The target is a nucleotidyltransferase domain-containing protein from Bacteroidales.

Target sequence: MRHQQVINQIRQLLKRVVPEAEVILYGSQARGDAQNESDIDLLILINDKVLTPEYEHTIIRALYELEVASGVIISPIIMSHQQWNNRPFHTPFSINIMNEGVIL

Starting minibinder: MTKEEAIEYLAQEILDYAPEIGEAGKQLIKSVLEKQSEEYVYYLVDKYKKTKDIASLYNKLILYIN

This is the structural model for those sequences.
Amino acid sequence: MRHQQVINQIRQLLKRVVPEAEVILYGSQARGDAQNESDIDLLILINDKVLTPEYEHTIIRALYELEVASGVIISPIIMSHQQWNNRPFHTPFSINIMNEGVIL
Amino acid sequence: MTKEEAIEYLAQEILDYAPEIGEAGKQLIKSVLEKQSEEYVYYLVDKYKKTKDIASLYNKLILYIN
Repeated sequence: MRHQQVINQIRQLLKRVVPEAEVILYGSQARGDAQNESDIDLLILINDKVLTPEYEHTIIRALYELEVASGVIISPIIMSHQQWNNRPFHTPFSINIMNEGVIL
Repeated sequence: MTKEEAIEYLAQEILDYAPEIGEAGKQLIKSVLEKQSEEYVYYLVDKYKKTKDIASLYNKLILYIN
């Protein structure tokens, strides 16, 4: 809740920078139990044919600048839809993302 | 630091946290990190140093195992 303005800024920023990405908020922000010091956890899914090191750099730089400006730690996981969907097994961590994740 | 040094640093931190994964587990983590861009590896180092949350790092890296 405290970071809702930053989450809205992330949504707007990523729509501009990576409009084709699916951006999923997970963790304490998605559950609604975030504290003032909680980071913002993101899973960013991109088509594997578009995901390049240059594209990752663009995303990381944009989110880092927002992190500096806001004072809120932003922790992205960046992978392809194919990597996410074709995982050979699930962990408690990945199950939590699937159950609690919120599409931004 | 170089990408190789960053990978070794993160993988050793994970092995220290979860020694039950052994050297084989460490090498698997390194193989995951080697496939990532240099920029992303340095980003993971930065986040780990800021948060000191090795469990979060480990959980994230497991997602990349195929």

All structures and binding changes here are computational predictions, not experimental observations.

## Candidate 1

Y43W/Y64R/N66D gives a large predicted loss against the starting design, which remains the current lead. No reliable pose emerges. In the lead, binder Tyr43 lies against target Ile60 and Pro76, binder Tyr64 covers target Ile77 and Met79, and both hydrogen-bond to the target backbone. Binder Asn66 only grazes the target. Disturbing both tyrosines plausibly costs the most.

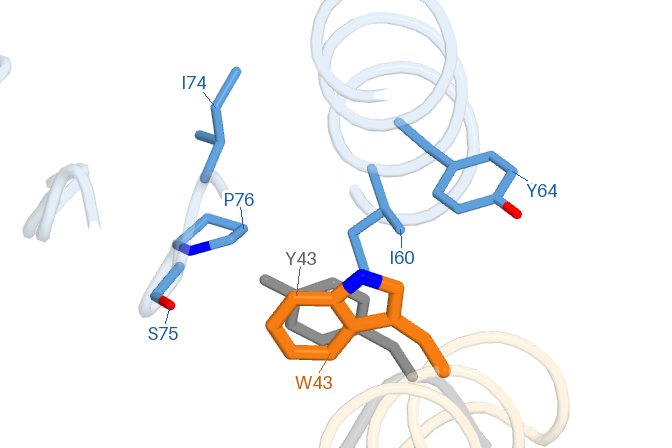
Y43W near target Ile60, Ile74 and Pro76, with the old side chain gray, the new one orange and target residues blue. These views use one predicted model apiece and draw its polar contacts as dashes; the text follows the consensus of the predictions, so the two can differ.

## Candidate 2

K50R/L63Q is expected to be a much weaker binder, and its placement is uncertain. Arginine keeps the charge that binder Lys50 uses to pair with target Glu67. Binder Leu63, however, nestles among target Ile77, Trp84, Phe93 and Ser94. A polar amide in that largely hydrophobic pocket is the likelier problem.

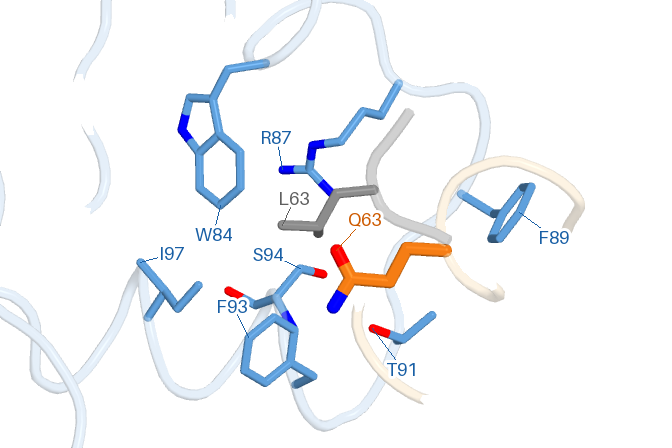
L63Q overlaid on the lead's pose, near target Trp84, Phe93 and Ser94.

## Candidate 3

For I62F/L63V/Y64I, the predicted effect is strongly negative, with no dependable pose. All three positions stay hydrophobic, including binder position 62, where isoleucine meets target Phe89. Shape may be the issue: valine is shorter than leucine, and isoleucine lacks tyrosine's ring and hydroxyl.

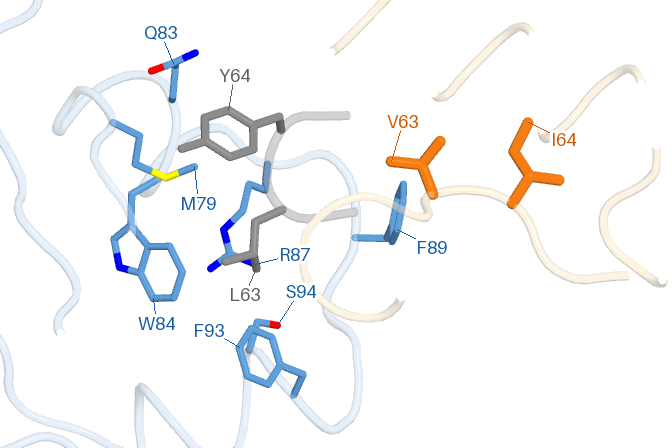
L63V/Y64I overlaid on the lead's pose, near target Met79, Trp84 and Phe93.

## Candidate 4

Q36R/Y43M brings a large predicted gain and becomes the current lead. Binder Gln36, in a loop, has no lasting contact, whereas Arg36 forms a salt bridge with target Glu56 and a hydrogen bond to the target's Ile78 backbone. Binder Met43 keeps the packing on target Ile60 and Pro76 but gives up tyrosine's bond to the backbone of target Ile74.

Binder Lys47 picks up that bond while leaving target Ile73. Binder Tyr40 shifts its backbone partner from target Pro76 to Ile78 and now leans on Glu56, while binder Ser37 loses touch with target Pro53. The new polar network may explain the gain, though the two mutations cannot be credited separately.

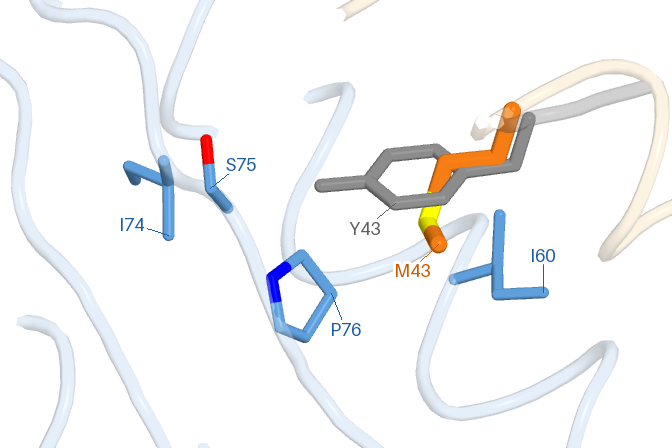
Y43M near target Ile60, Ile74 and Pro76.

## Candidate 5

Y42L/K49L leaves predicted binding essentially unchanged and is not kept. Both positions lie on the binder's third helix, but neither engages the target consistently before or after mutation, which fits the neutral result.

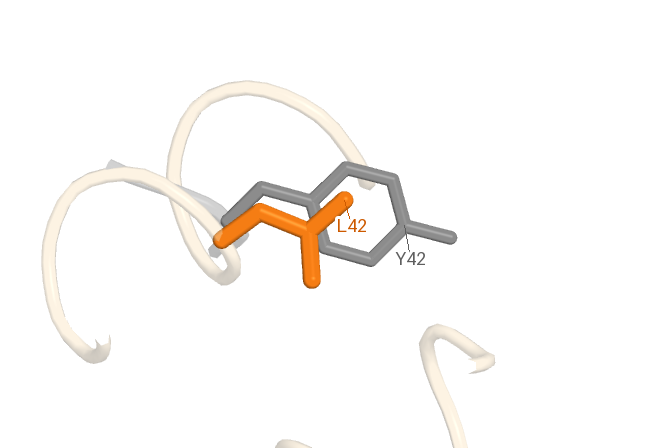
Y42L, with no target residue close enough to draw.

## Candidate 6

R36E/N59Q/K60L is computed to be highly unfavorable, and the complex has no trustworthy pose. Glutamate at binder position 36 would face target Glu56, probably turning attraction into repulsion. The other mutations alter the binder's fourth helix, where Asn59 and Lys60 rest on target Phe93 and Lys60 also meets target Ile77.

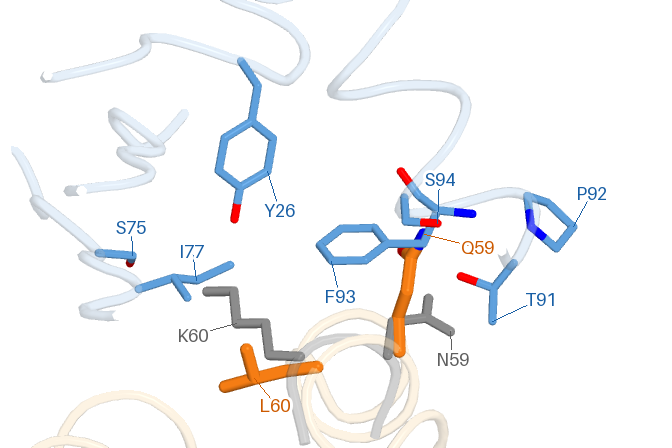
N59Q/K60L overlaid on the lead's pose, near target Ile77 and Phe93.

## Candidate 7

With K50D/N59Q/Y64F comes a predicted loss, and the binder docks differently. Binder Asp50 pairs with target Arg87, whereas lysine pairs with Glu67. Binder Gln59 is off target Phe93 and just brushes His57. Binder Phe64 trades target Ile77 and Met79 for Ile60 and the target's own Tyr64. Reversing a charge and removing a hydroxyl may both undermine the lead's arrangement.

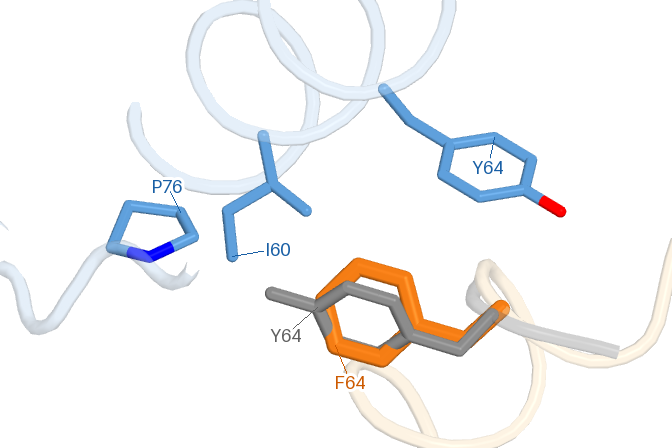
Y64F near target Ile60, Tyr64 and Pro76, with the old binder overlaid on the new pose.

## Candidate 8

The predicted effect of K47Q/L63F is strongly negative. Binder Gln47 still bonds to the target's Ile74 backbone, but the salt bridge to target Glu67 becomes a hydrogen bond. Binder Phe63 keeps leucine's pocket partners and also reaches target Arg87 and Ser94.

Meanwhile, binder Lys60 comes off target Phe93, and binder Ile62 off target Phe89. The bigger ring may displace its neighbors, and the lost charge may matter too. A residue that touches more of the target does not necessarily fit better.

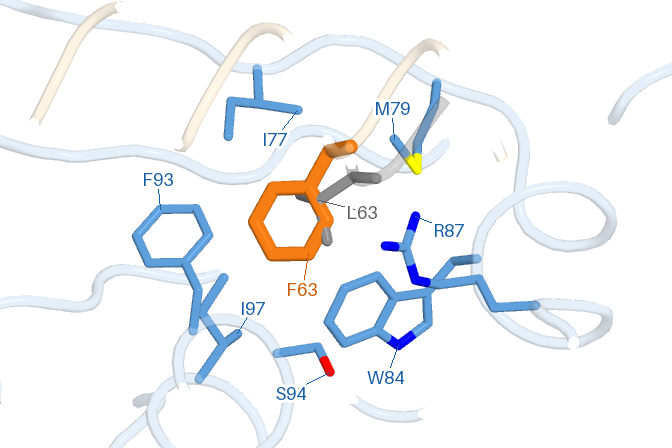
L63F among target Ile77, Met79, Trp84, Arg87 and Phe93.

## Candidate 9

S37E/L63V is expected to bind much more weakly, and no clear pose is found. Binder Ser37 hydrogen-bonds to target Glu56, so glutamate here would bring two acids together. Valine may also leave the pocket around binder position 63 underfilled.

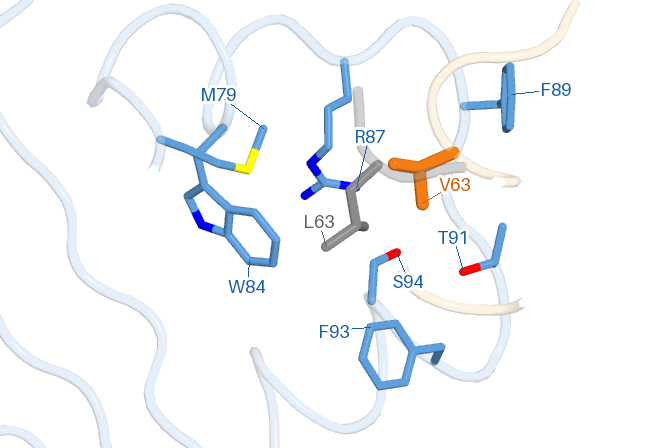
L63V overlaid on the lead's pose, near target Met79, Trp84 and Phe93.

## Candidate 10

A large predicted loss follows S37A/L63T. Without a hydroxyl, binder Ala37 only skims target Glu56. Binder Thr63 retains target Met79 and Trp84 but no longer reaches Ile77 or Phe93, suggesting it is too short for the pocket. Binder Lys60 also loses target Phe93, and binder Tyr40 bonds to the backbone of target Pro76 instead of Ile78.

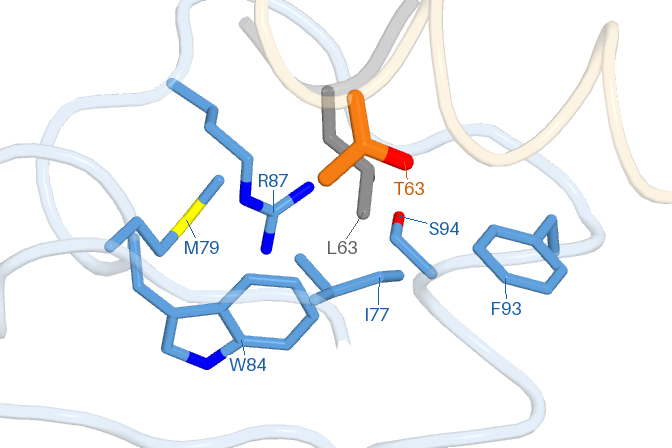
L63T near target Ile77, Met79, Trp84 and Phe93.

## Candidate 11

K47L/L63E is computed to be very unfavorable, with no credible docking. Leucine cannot make binder Lys47's salt bridge to target Glu67 or its bond to the target's Ile74 backbone. Glutamate at binder position 63 would probably pay heavily to shed water in the hydrophobic pocket.

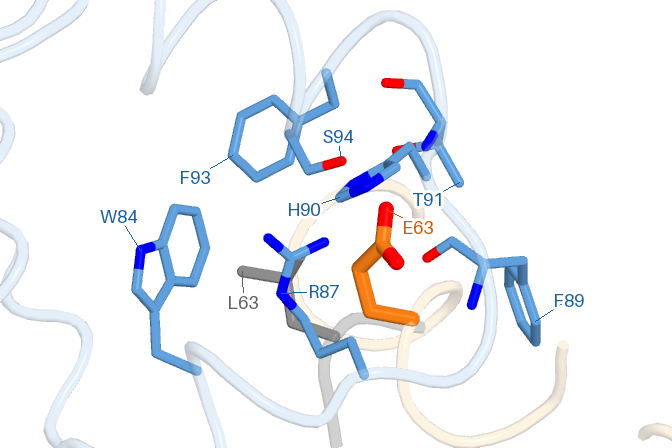
L63E overlaid on the lead's pose, near target Trp84, Arg87 and Phe93.

## Candidate 12

S37N/N59V/Y64R produces a large predicted loss and an unresolved pose. It alters binder Ser37's bond to target Glu56 and binder Asn59's contact with target Phe93. It also replaces the tyrosine ring over target Ile77 and Met79 with a flexible, charged chain, a likely mismatch for that nonpolar surface.

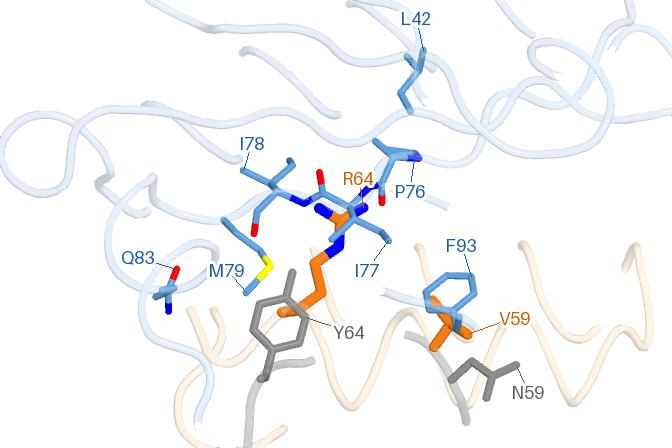
N59V/Y64R overlaid on the lead's pose, near target Ile77, Met79 and Phe93.

## Candidate 13

R36I/N59A/Y64I is expected to be a weaker binder. Binder Ile36 makes neither of arginine's polar contacts, and binder Ile64 merely grazes target Gln83, so both links from these positions to the target's Ile78 backbone disappear. Binder Ala59 still touches target Phe93. Binder Asn66 gains contacts with target Arg87 and Phe89 as binder Ile62 and Ile65 leave Phe89, apparently too little compensation.

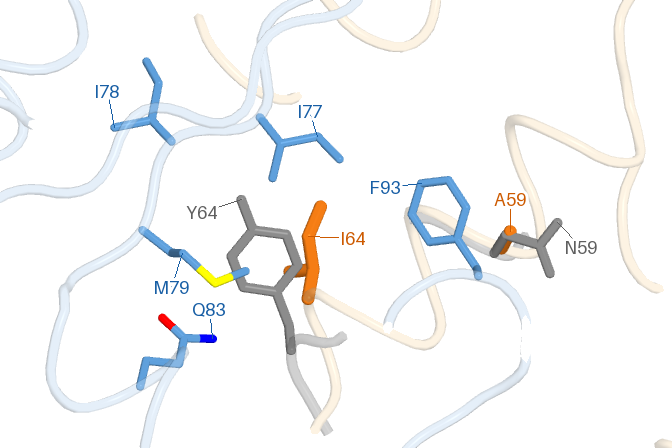
N59A/Y64I near target Ile77, Met79, Gln83 and Phe93.

## Candidate 14

For M43Y/N59D, the predicted effect is negative. The restored binder Tyr43 keeps target Ile60 and Pro76, adds target Tyr64, and hydrogen-bonds to target Glu67 and the Ile74 backbone. Yet binder Arg36 and Tyr40 both lose the target's Ile78 backbone, and binder Glu39 loses a bond to target His57.

Methionine's flexibility may let those neighbors settle better. Binder Asp59 stays on target Phe93, though, and its new charge could also contribute to the loss.

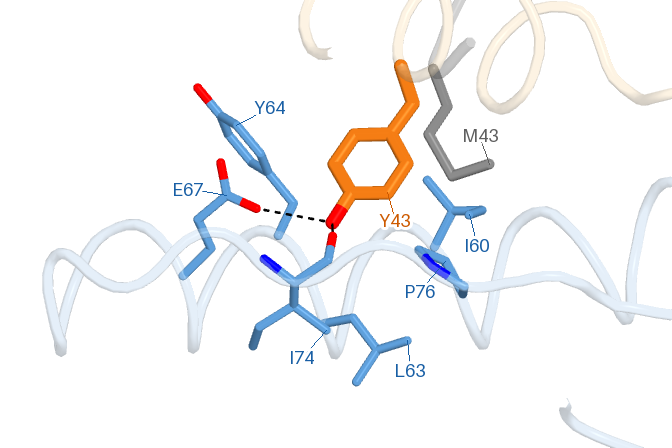
M43Y near target Ile60, Tyr64, Glu67, Ile74 and Pro76.

## Candidate 15

Y40P/D46T is computed to be strongly unfavorable and yields no convincing pose. Threonine removes binder Asp46's like charge near target Glu67, which could help in principle. But proline may distort the helix, and it cannot replace binder Tyr40's packing on target Glu56, Ile60 and Ile78 or its bond to the Ile78 backbone.

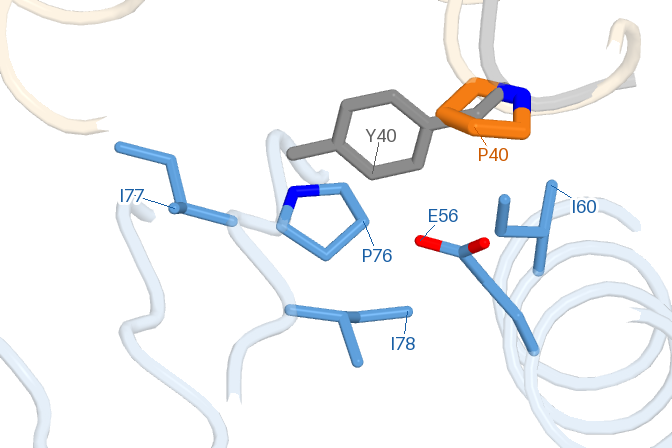
Y40P near target Glu56, Ile60 and Ile78.

## Candidate 16

Y9F/E13H/Y58K gives a predicted gain and becomes the current lead. Binder positions 9 and 13 are in the first helix and position 58 is in the fourth. None holds a lasting target contact before or after, so the contacts do not explain the result. An indirect effect on the binder's fold or overall charge is possible.

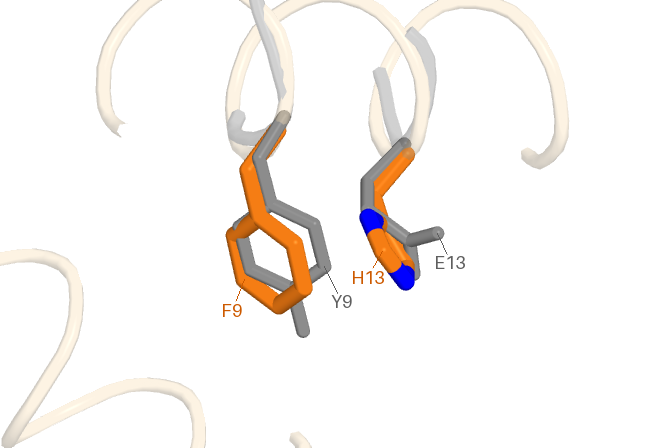
Y9F/E13H, with no target residue close enough to draw.

## Candidate 17

R36L/E39S is expected to be a far weaker binder, without a well-defined pose. Leucine cannot supply binder Arg36's polar contacts with target Glu56 and Ile78. Serine is probably too short to lie across target His57 and Ile60 as binder Glu39 does.

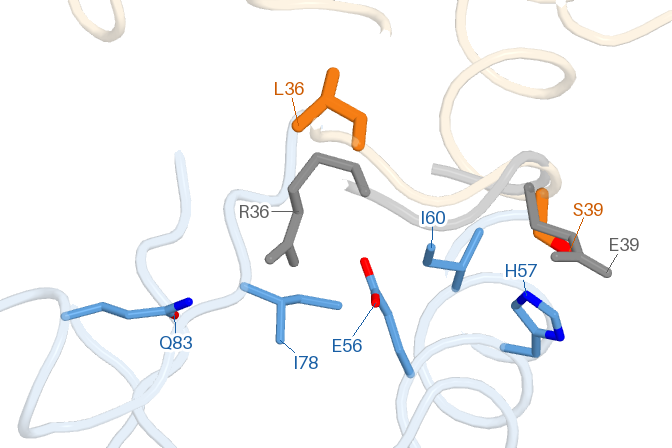
R36L/E39S near target Glu56, His57, Ile60 and Ile78.

## Candidate 18

The predicted effect of S37G/N59E/L63K is sharply negative, and the docking is uncertain. Glycine removes the binder hydroxyl that bonds to target Glu56. The other mutations would place charges beside target Phe93, with binder Lys63 a particularly unlikely fit for leucine's pocket.

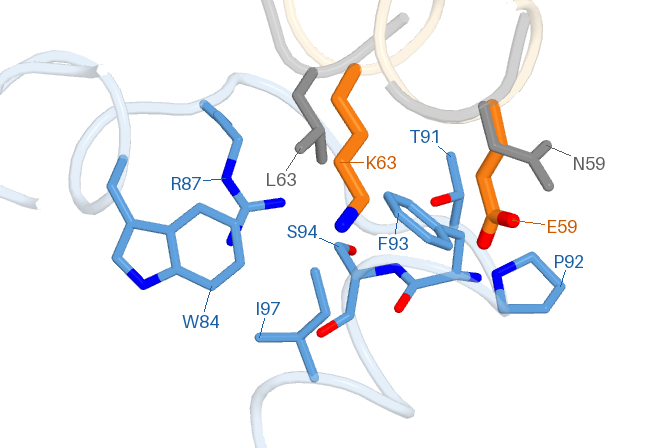
N59E/L63K overlaid on the lead's pose, near target Trp84, Phe93 and Ser94.

## Candidate 19

Y40W/K50L/N66Q makes little predicted difference and is not adopted, although the pose changes. Binder Trp40 leaves target Glu56, Ile60 and Ile78 for Ser75, Ile77 and the Pro76 backbone. Binder Leu50 meets target Gln83 instead of Glu67 and Ile73, while binder position 66 remains marginal. Because the binder moves, this says little about tolerance within the lead's pose.

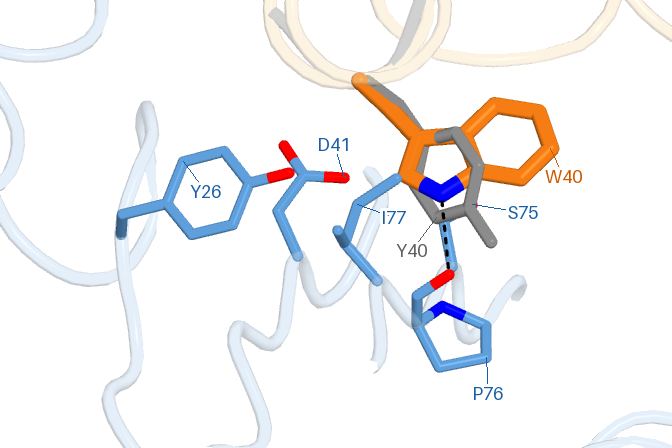
Y40W near target Ser75, Pro76 and Ile77, with the old binder overlaid on the new pose.

## What the predictions favor

The best design is candidate 16, carrying Y9F/E13H/Q36R/Y43M/Y58K. It has a confidently modelled interface and is expected to be a much stronger binder than the starting design.

Final sequence: MTKEEAIEFLAQHILDYAPEIGEAGKQLIKSVLEKRSEEYVYMLVDKYKKTKDIASLKNKLILYIN

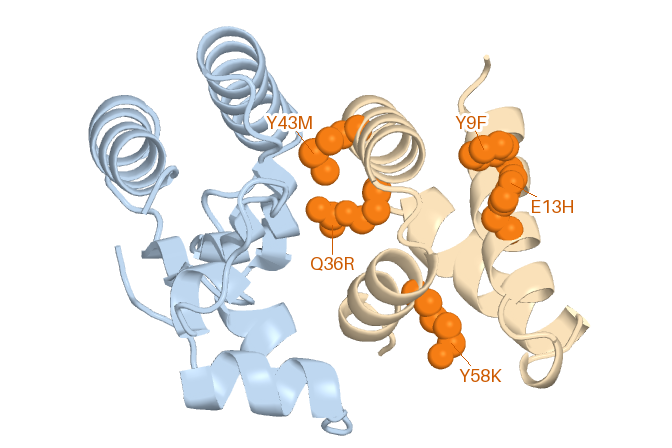
The final complex, with the target pale blue, the binder pale orange and side chains that differ from the start as orange spheres.

Every candidate changes several residues, so preferences at single positions are inferences. The most consistent is leucine at binder position 63, in the pocket formed by target Ile77, Met79, Trp84, Phe93 and Ser94. Every candidate with a smaller, larger, polar or charged replacement shows a large predicted loss. Beside it, the predictions favor binder Tyr64, whose ring covers target Ile77 and Met79 and which bonds to the Ile78 backbone. Binder Asn59 and Lys60 flank target Phe93, with Lys60 also pairing with target Asp41, and binder Ile62 and Ile65 cover target Phe89.

Around target Glu56 and the Ile78 backbone, the predictions favor hydrogen-bond donors: binder Arg36, Ser37 and Tyr40. Target Ile60 and Pro76 appear to suit a flexible hydrophobic residue such as binder Met43, while target Glu67 is matched by the positive charges of binder Lys47 and Lys50.

The changes to avoid, by these predictions, are acids facing target Glu56 or added near Glu67, nonpolar replacements for binder Arg36, proline at binder position 40, and any substitution of binder Leu63 or Tyr64.